Substitutions in a nanobody against a PAS domain S-box protein

Target, a PAS domain S-box protein from Pseudomonadota (possibly a single domain): SDDAIVSKTLDGIITTWNLSAERLFGYSAAEAVGQPITILIPEDRLDEEPAIIARIKAGERVDHFETIRRRKDGTLIDIS

Starting nanobody, numbered sequentially along the chain: QLQLQESGPGLVKPSETLSLTCTVSGGYVDYSHFAWSWIRQPPGKGLEWIGHIEGSGNTNYNPSLKNRVTISVDTSKNQFSLKLSSVTAADTAVYYCARKIVGQPRYTSRGQGTLVTVSS

Co-folded model of the target and the binder:
């Protein structure tokens, strides 16, 4: 599969990072695994993750979420 | 949309405790990857880091000040606070609250600052 696979803990620490994720985001697995997801988040979107966590902790269901992420070189990409 | 606002007395007497609060709007003080910092700038001098508290509750203080500094969080009010005890004229400064990502040196946001004067 060509799909980028990125997973993280509820606290946002990256746990899986396949080769497609490396090509998409520019970080190797060695660079990304163990890092906070915030390395992929533009400064004006840093509060999206804690807001989502707060909603989940309040019992809300968070469906379909589209956002913008930042590659290692600083360029922006849309993801869902 | 994140806003940081310092509040507290602008005048504090020598030997007393300086107490400031930073109110955080549009953000979350208990997110573990953020650190909430106090920094200050005495007149005519550069910025001095006072300390920070991480969303996890961990504190780190400037060693030159650490016996006098307490930084705490009130998650119910989305605020964090500074207490600096036994102040002298040397503690006169503009005080700023600021946010950074844990483990990174750069502040992502900073308040406008509040002048605190220590004087009889």
């Amino acid at each position: 599969s060509d799909d980028a696979i990125v997973s993280k803990t509820l606290d946002g620490i990256i746990t899986t990072w396949n080769l497609s994720a490396e090509r998409l985001f520019g970080y190797s697995a060695a660079e990304a695994v163990g890092q906070p997801i915030t390395i992929l988040i533009p400064e004006d979107r840093l509060d999206e993750e804690p807001a989502i966590i707060a909603r989940i902790k309040a019992g809300e269901r968070v469906d379909h979420f589209e956002t913008i992420r930042r590659r290692k070189d600083g360029t922006l990409i849309d993801i869902s | 949309q994140l806003q940081l606002q310092e509040s507290g007395p602008g005048l504090v007497k020598p030997s007393e405790t300086l107490s400031l609060t930073c109110t955080v709007s549009g953000g979350y003080v208990d997110y573990s990857h953020f650190a909430w910092s106090w920094i200050r700038q005495p007149p005519g001098k550069g910025l001095e880091w006072i300390g920070h508290i991480e969303g996890s509750g961990n504190t780190n203080y400037n060693p030159s000040l650490k016996n006098r500094v307490t930084i705490s969080v009130d998650t119910s009010k989305n605020q964090f606070s500074l207490k600096l005890s036994s102040v002298t004229a040397a503690d006169t400064a503009v005080y700023y609250c600021a946010r950074k990502i844990v483990g990174q040196p750069r502040y992502t946001s900073r308040g406008q600052g509040t002048l605190v004067t220590v004087s009889s």

All structures are predicted, and every binding outcome is computed from their interfaces rather than measured.

The first variant, p.Tyr28Ile/p.Gln104Met, alters CDR1 and CDR3 of the starting binder, which has no reliable pose from which to read contacts. It behaves in the prediction as a compromised binder. Its placement is also uncertain, so contacts cannot explain the decline, and the start remains the working design.

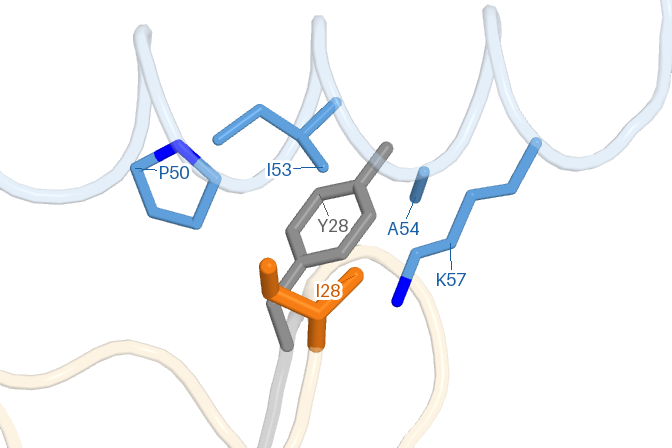
Binder p.Tyr28Ile (old side chain gray, new orange) near target Pro50, Ile53 and Ala54 (blue), with the old binder overlaid on the new pose. The close-ups each come from a single predicted structure, whose polar contacts are dashed; some don't hold up in repeat predictions, and the text doesn't count them.

Variant p.Tyr28Val/p.Arg99Lys shrinks the same tyrosine and exchanges one basic CDR3 residue for another, again with no known contacts. Predicted affinity stands below that of the working design. No dependable pose emerges to suggest why, and both substitutions are dropped.

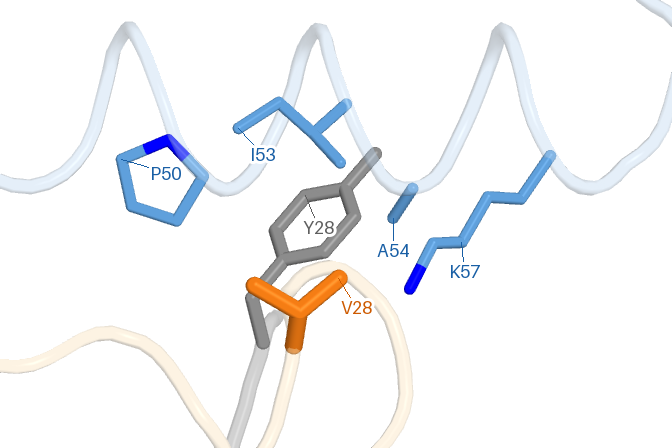
Binder p.Tyr28Val near target Pro50, Ile53 and Ala54, with the old binder overlaid on the new pose.

In p.Asp30Phe/p.His33Leu, hydrophobic side chains replace two polar CDR1 residues with no assignable partners. Following this change, the modelled complex is more stable, and the variant becomes the working design. The pose is now defined: binder Phe30 rests on helical target residues Pro50, Ile53 and Ala54, while Leu33 meets target Asp11, Gly12 and Thr38. Burial of nonpolar surface probably helps, though neither substitution can be credited alone.

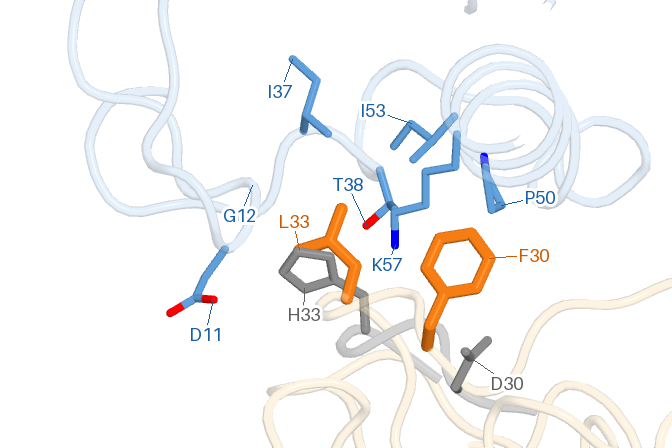
Binder p.Asp30Phe/p.His33Leu with target Asp11, Gly12, Thr38, Pro50 and Ile53.

Variant p.Phe34Leu/p.Lys100Ser replaces a CDR1 ring lying against target Leu46 and a CDR3 lysine with no consistent target contact. It is predicted to be a stronger binder and is carried forward. Leu34 still meets Leu46 and Ser100 finds no lasting partner, while binder Ser32 and Leu33 lose their packing against target Asp11. These contacts do not account for the gain.

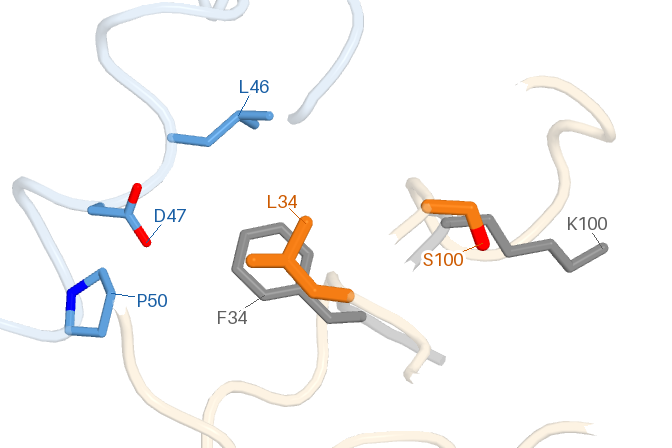
Binder p.Phe34Leu/p.Lys100Ser with target Leu46, Asp47 and Pro50.

Substitution p.Ile101Asn places an amide where the CDR3 isoleucine nestles against target Thr38 and Leu46. Owing to it, the modelled complex weakens sharply. Asn101 only grazes those residues, suggesting that this patch needs a hydrophobic side chain to cover it. Ile101 stays.

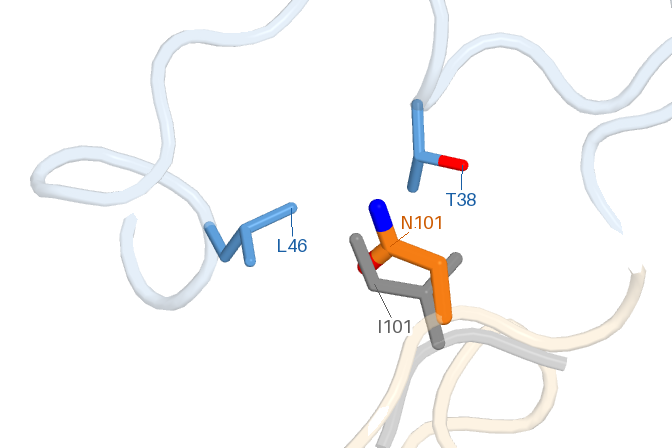
Binder p.Ile101Asn with target Thr38 and Leu46.

Variant p.Phe30Leu/p.Ser32Met changes the ring on target Pro50, Ile53 and Ala54, along with a CDR1 serine that brushes target Leu10 and Asp11. It behaves as a severely compromised binder in the prediction and is discarded. No reliable pose remains. Leucine may cover the helix too poorly, or methionine may crowd the target loop.

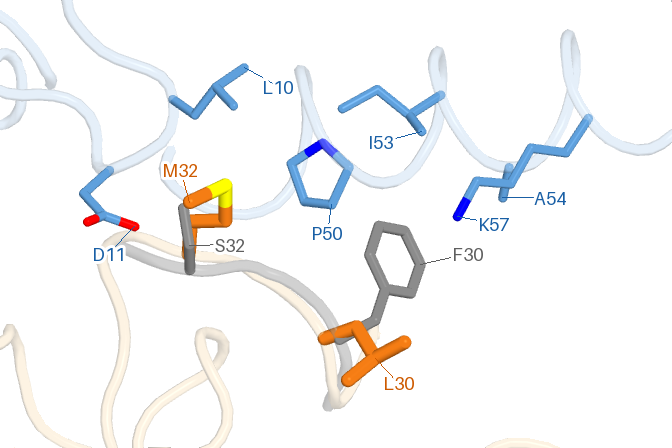
Binder p.Phe30Leu/p.Ser32Met overlaid on the earlier pose, with target Leu10, Asp11, Pro50 and Ile53.

In p.Phe30Ile/p.Thr108Tyr, the same helix-facing ring becomes isoleucine, and a CDR3 threonine touching target Glu43 becomes tyrosine. Computed affinity stands far below that of the working design, which is retained. The new contacts cannot be assigned with confidence. Loss of the ring, shared with the previous variant, is a plausible cause, but the bulk of Tyr108 could also contribute.

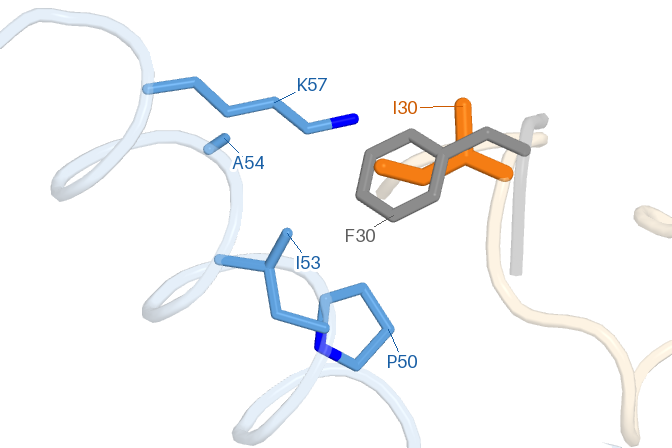
Binder p.Phe30Ile with target Pro50, Ile53, Ala54 and Lys57.

Variant p.Gly27Asp/p.Arg99Tyr alters two binder residues near target Asp47: Gly27 in CDR1 skims it, while Arg99 forms a salt bridge with it and leans on target Leu46. Following the change, the predicted complex is much less stable, and neither substitution is kept. The binder has no settled placement. Removing a positive charge and adding a negative one beside Asp47 could each be unfavorable.

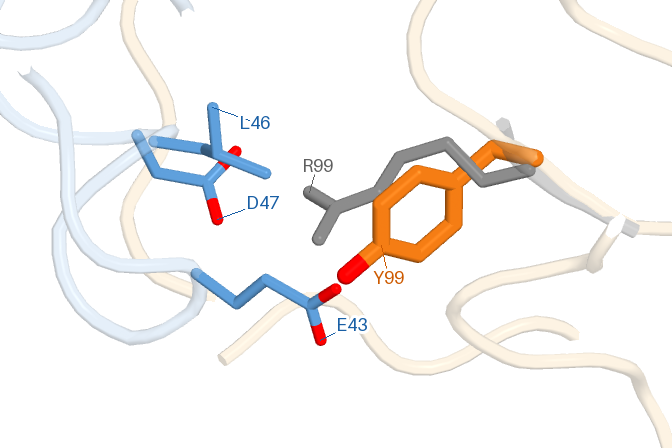
Binder p.Arg99Tyr overlaid on the earlier pose, with target Glu43, Leu46 and Asp47.

Substitution p.Tyr31Trp enlarges a CDR1 residue that hydrogen-bonds to target Glu49 and lies against Glu49 and Pro50. This variant is predicted to be a stronger binder and becomes the working design. Trp31 gives up the hydrogen bond but keeps the packing and extends it to target Ile37 and Thr38. Nearby, binder Ser32 gains a hydrogen bond to the backbone of target Asp11, and Leu33 reaches target Pro36. The larger indole probably fills the site better and seats the loop more closely.

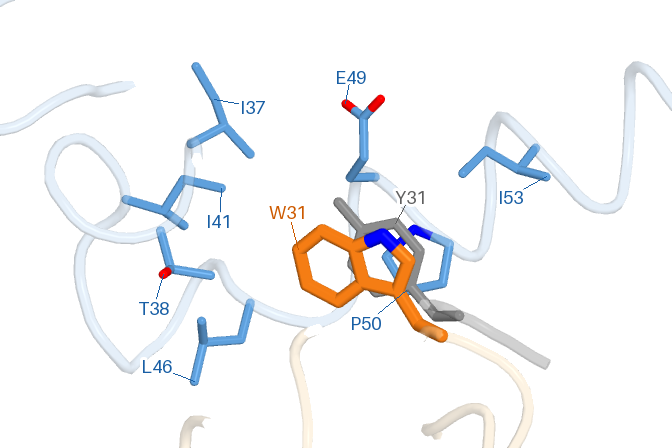
Binder p.Tyr31Trp with target Ile37, Thr38, Glu49 and Pro50.

Variant p.Tyr28Phe/p.Arg106Lys removes the hydroxyl from a ring resting on target Pro50 and Ala51, and shortens a CDR3 residue salt-bridged to target Glu43. The modelled complex holds about as well as before, and the working design is unchanged. Phe28 keeps the same partners, so the hydroxyl appears dispensable. Lys106 scarcely reaches Glu43 in this model, at no evident net cost.

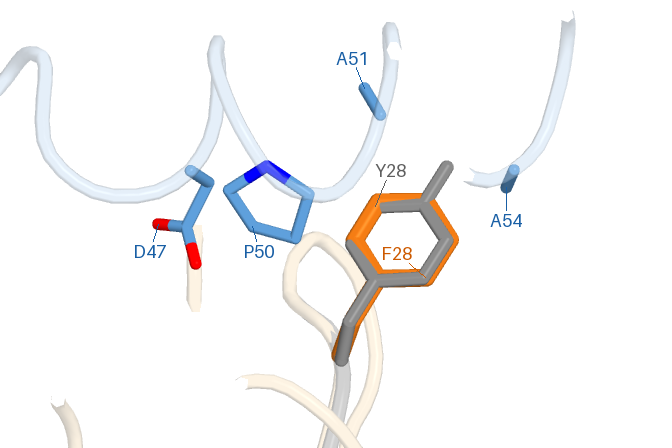
Binder p.Tyr28Phe with target Asp47, Pro50, Ala51 and Ala54.

Substitution p.Arg99Lys, now made alone, changes the residue that pairs with target Asp47 and lies along Leu46. The variant behaves as a greatly compromised binder in the prediction, so Arg99 stays. No trustworthy pose is found. Positive charge alone seems insufficient, and the reach and forked hydrogen-bonding group of arginine may be needed.

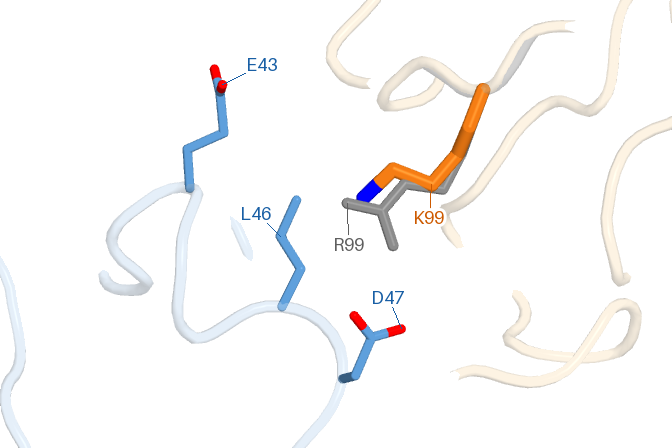
Binder p.Arg99Lys overlaid on the earlier pose, with target Glu43, Leu46 and Asp47.

Substitution p.Leu34Val shortens the CDR1 side chain touching target Leu46. Expected affinity stands far below that of the working design, which keeps Leu34. Val34 makes no persistent contact with the target. Both phenylalanine and leucine reach Leu46, so valine is probably too short.

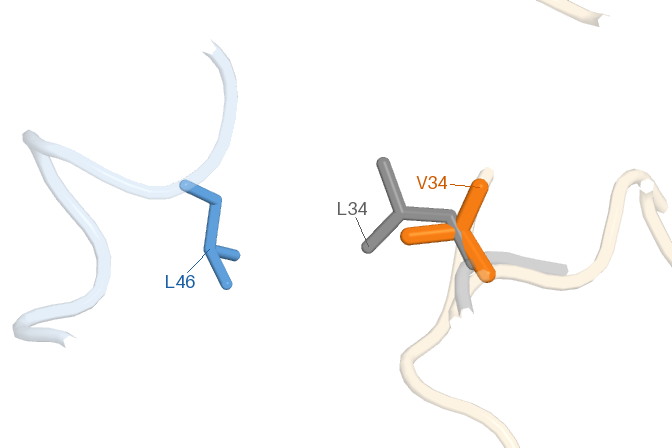
Binder p.Leu34Val with target Leu46.

Variant p.Ser32Glu/p.Leu33His replaces the serine bonded to the backbone of target Asp11 and the leucine set against target Gly12, Pro36 and Thr38. Following these substitutions, the computed complex is far less stable, and both are dropped. Glu32 presses against the likewise negative Asp11, while His33 bonds to the Asp11 backbone and keeps Pro36 and Thr38 but not Gly12. Charge repulsion is a likely cause, although losing the leucine may matter too.

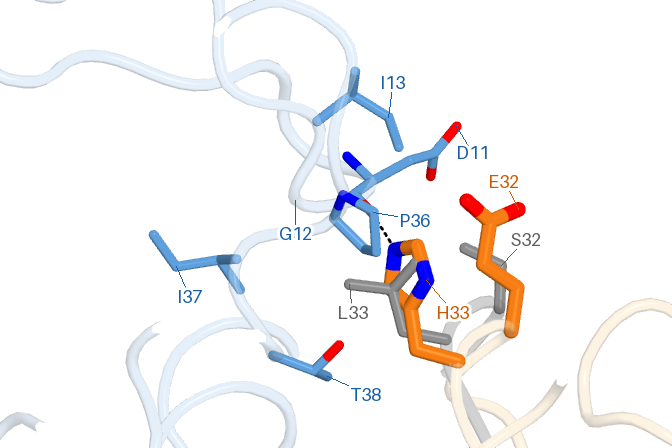
Binder p.Ser32Glu/p.Leu33His with target Asp11, Gly12, Pro36 and Thr38.

Substitution p.Arg106Lys by itself changes the arginine paired with target Glu43. The variant is predicted to be about as effective a binder as the working design, which retains Arg106. Here Lys106 does form the salt bridge. The similar outcomes with and without that bridge suggest that this contact is forgiving.

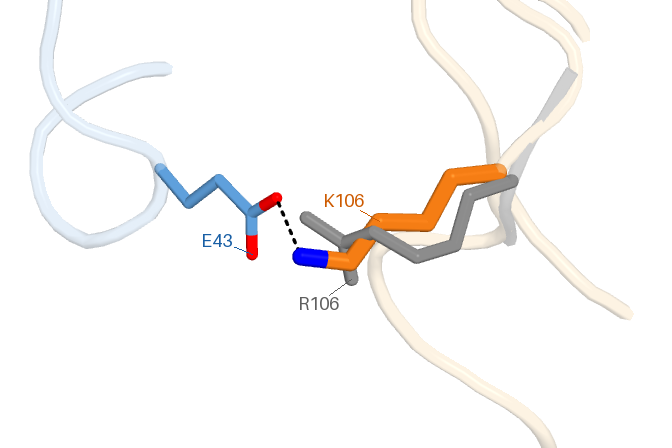
Binder p.Arg106Lys with target Glu43.

Variant p.Phe30Trp/p.Trp31Tyr enlarges the ring on target Pro50, Ile53 and Ala54, and restores tyrosine where tryptophan spans target Ile37, Thr38, Glu49 and Pro50. Owing to the pair, the modelled complex weakens, and the variant is set aside. Trp30 loses Ala54, and Tyr31 regains its hydrogen bond to Glu49 but loses Ile37 and Thr38. The binder's Ser32 bond to Asp11 and Leu33 contact with Pro36 also disappear. Reversing the earlier gain at position 31 could explain the result, leaving the effect of Trp30 uncertain.

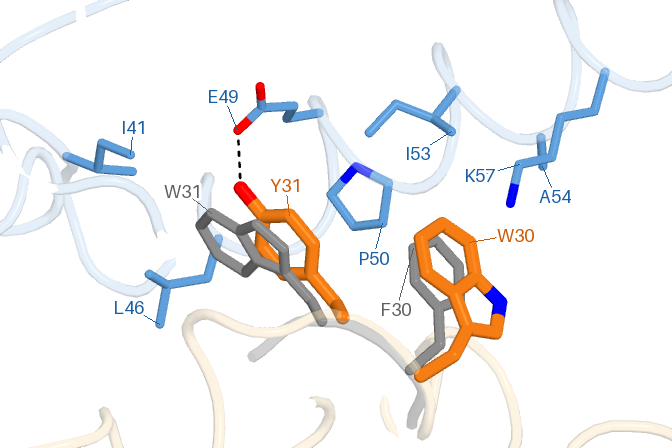
Binder p.Phe30Trp/p.Trp31Tyr with target Glu49, Pro50, Ile53 and Ala54.

Substitution p.Leu33Asn puts a polar residue of similar size where leucine meets target Gly12, Pro36 and Thr38. In the prediction, the variant behaves as a much poorer binder and is not kept. Asn33 retains only Thr38, which suggests that this surface favors a nonpolar side chain.

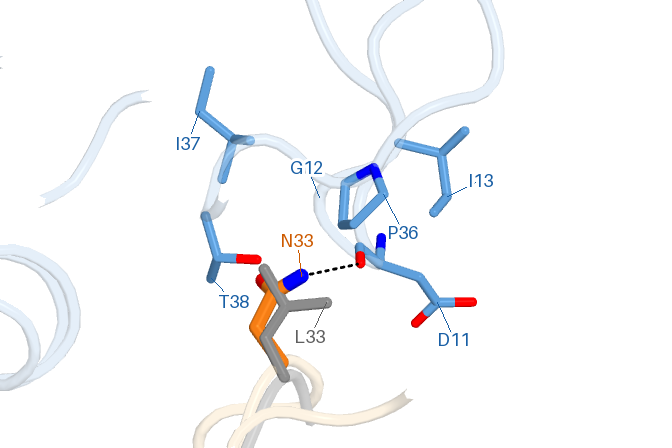
Binder p.Leu33Asn with target Gly12, Pro36 and Thr38.

The best design overall carries p.Asp30Phe/p.Tyr31Trp/p.His33Leu/p.Phe34Leu/p.Lys100Ser. Its interface is confidently modelled, and its predicted binding is far better than that of the start.

Final sequence: QLQLQESGPGLVKPSETLSLTCTVSGGYVFWSLLAWSWIRQPPGKGLEWIGHIEGSGNTNYNPSLKNRVTISVDTSKNQFSLKLSSVTAADTAVYYCARSIVGQPRYTSRGQGTLVTVSS

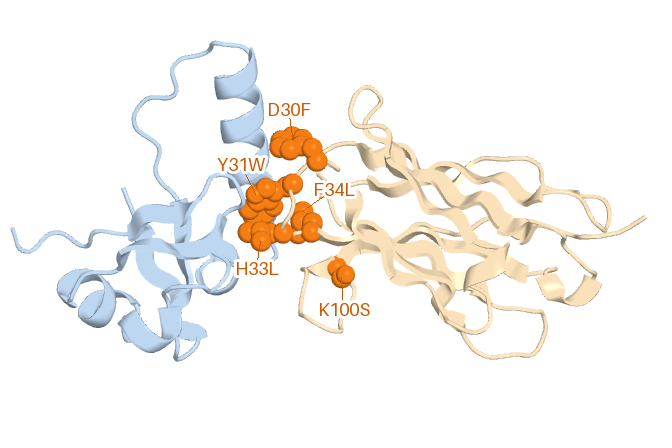
The final complex, with the target pale blue, the binder pale orange and side chains that differ from the start as orange spheres.

The predictions favor a largely hydrophobic CDR1, with aromatic rings at binder positions 28 and 30 along the target helix around Pro50, tryptophan at 31 reaching target Ile37 and Thr38, and leucine at 33 against target Gly12 and Pro36. A small, neutral serine at 32 suits the backbone of target Asp11. Binder Leu34 and Ile101 cover target Leu46, and Arg99 pairs with target Asp47, whereas position 106, near target Glu43, accepts arginine or lysine.

The predictions disfavor asparagine at binder position 33 or 101, a side chain as short as valine at 34, and even lysine at 99. Aliphatic residues at 28 or 30 and large or acidic residues at 32 also appear unfavorable, though that evidence comes only from paired substitutions.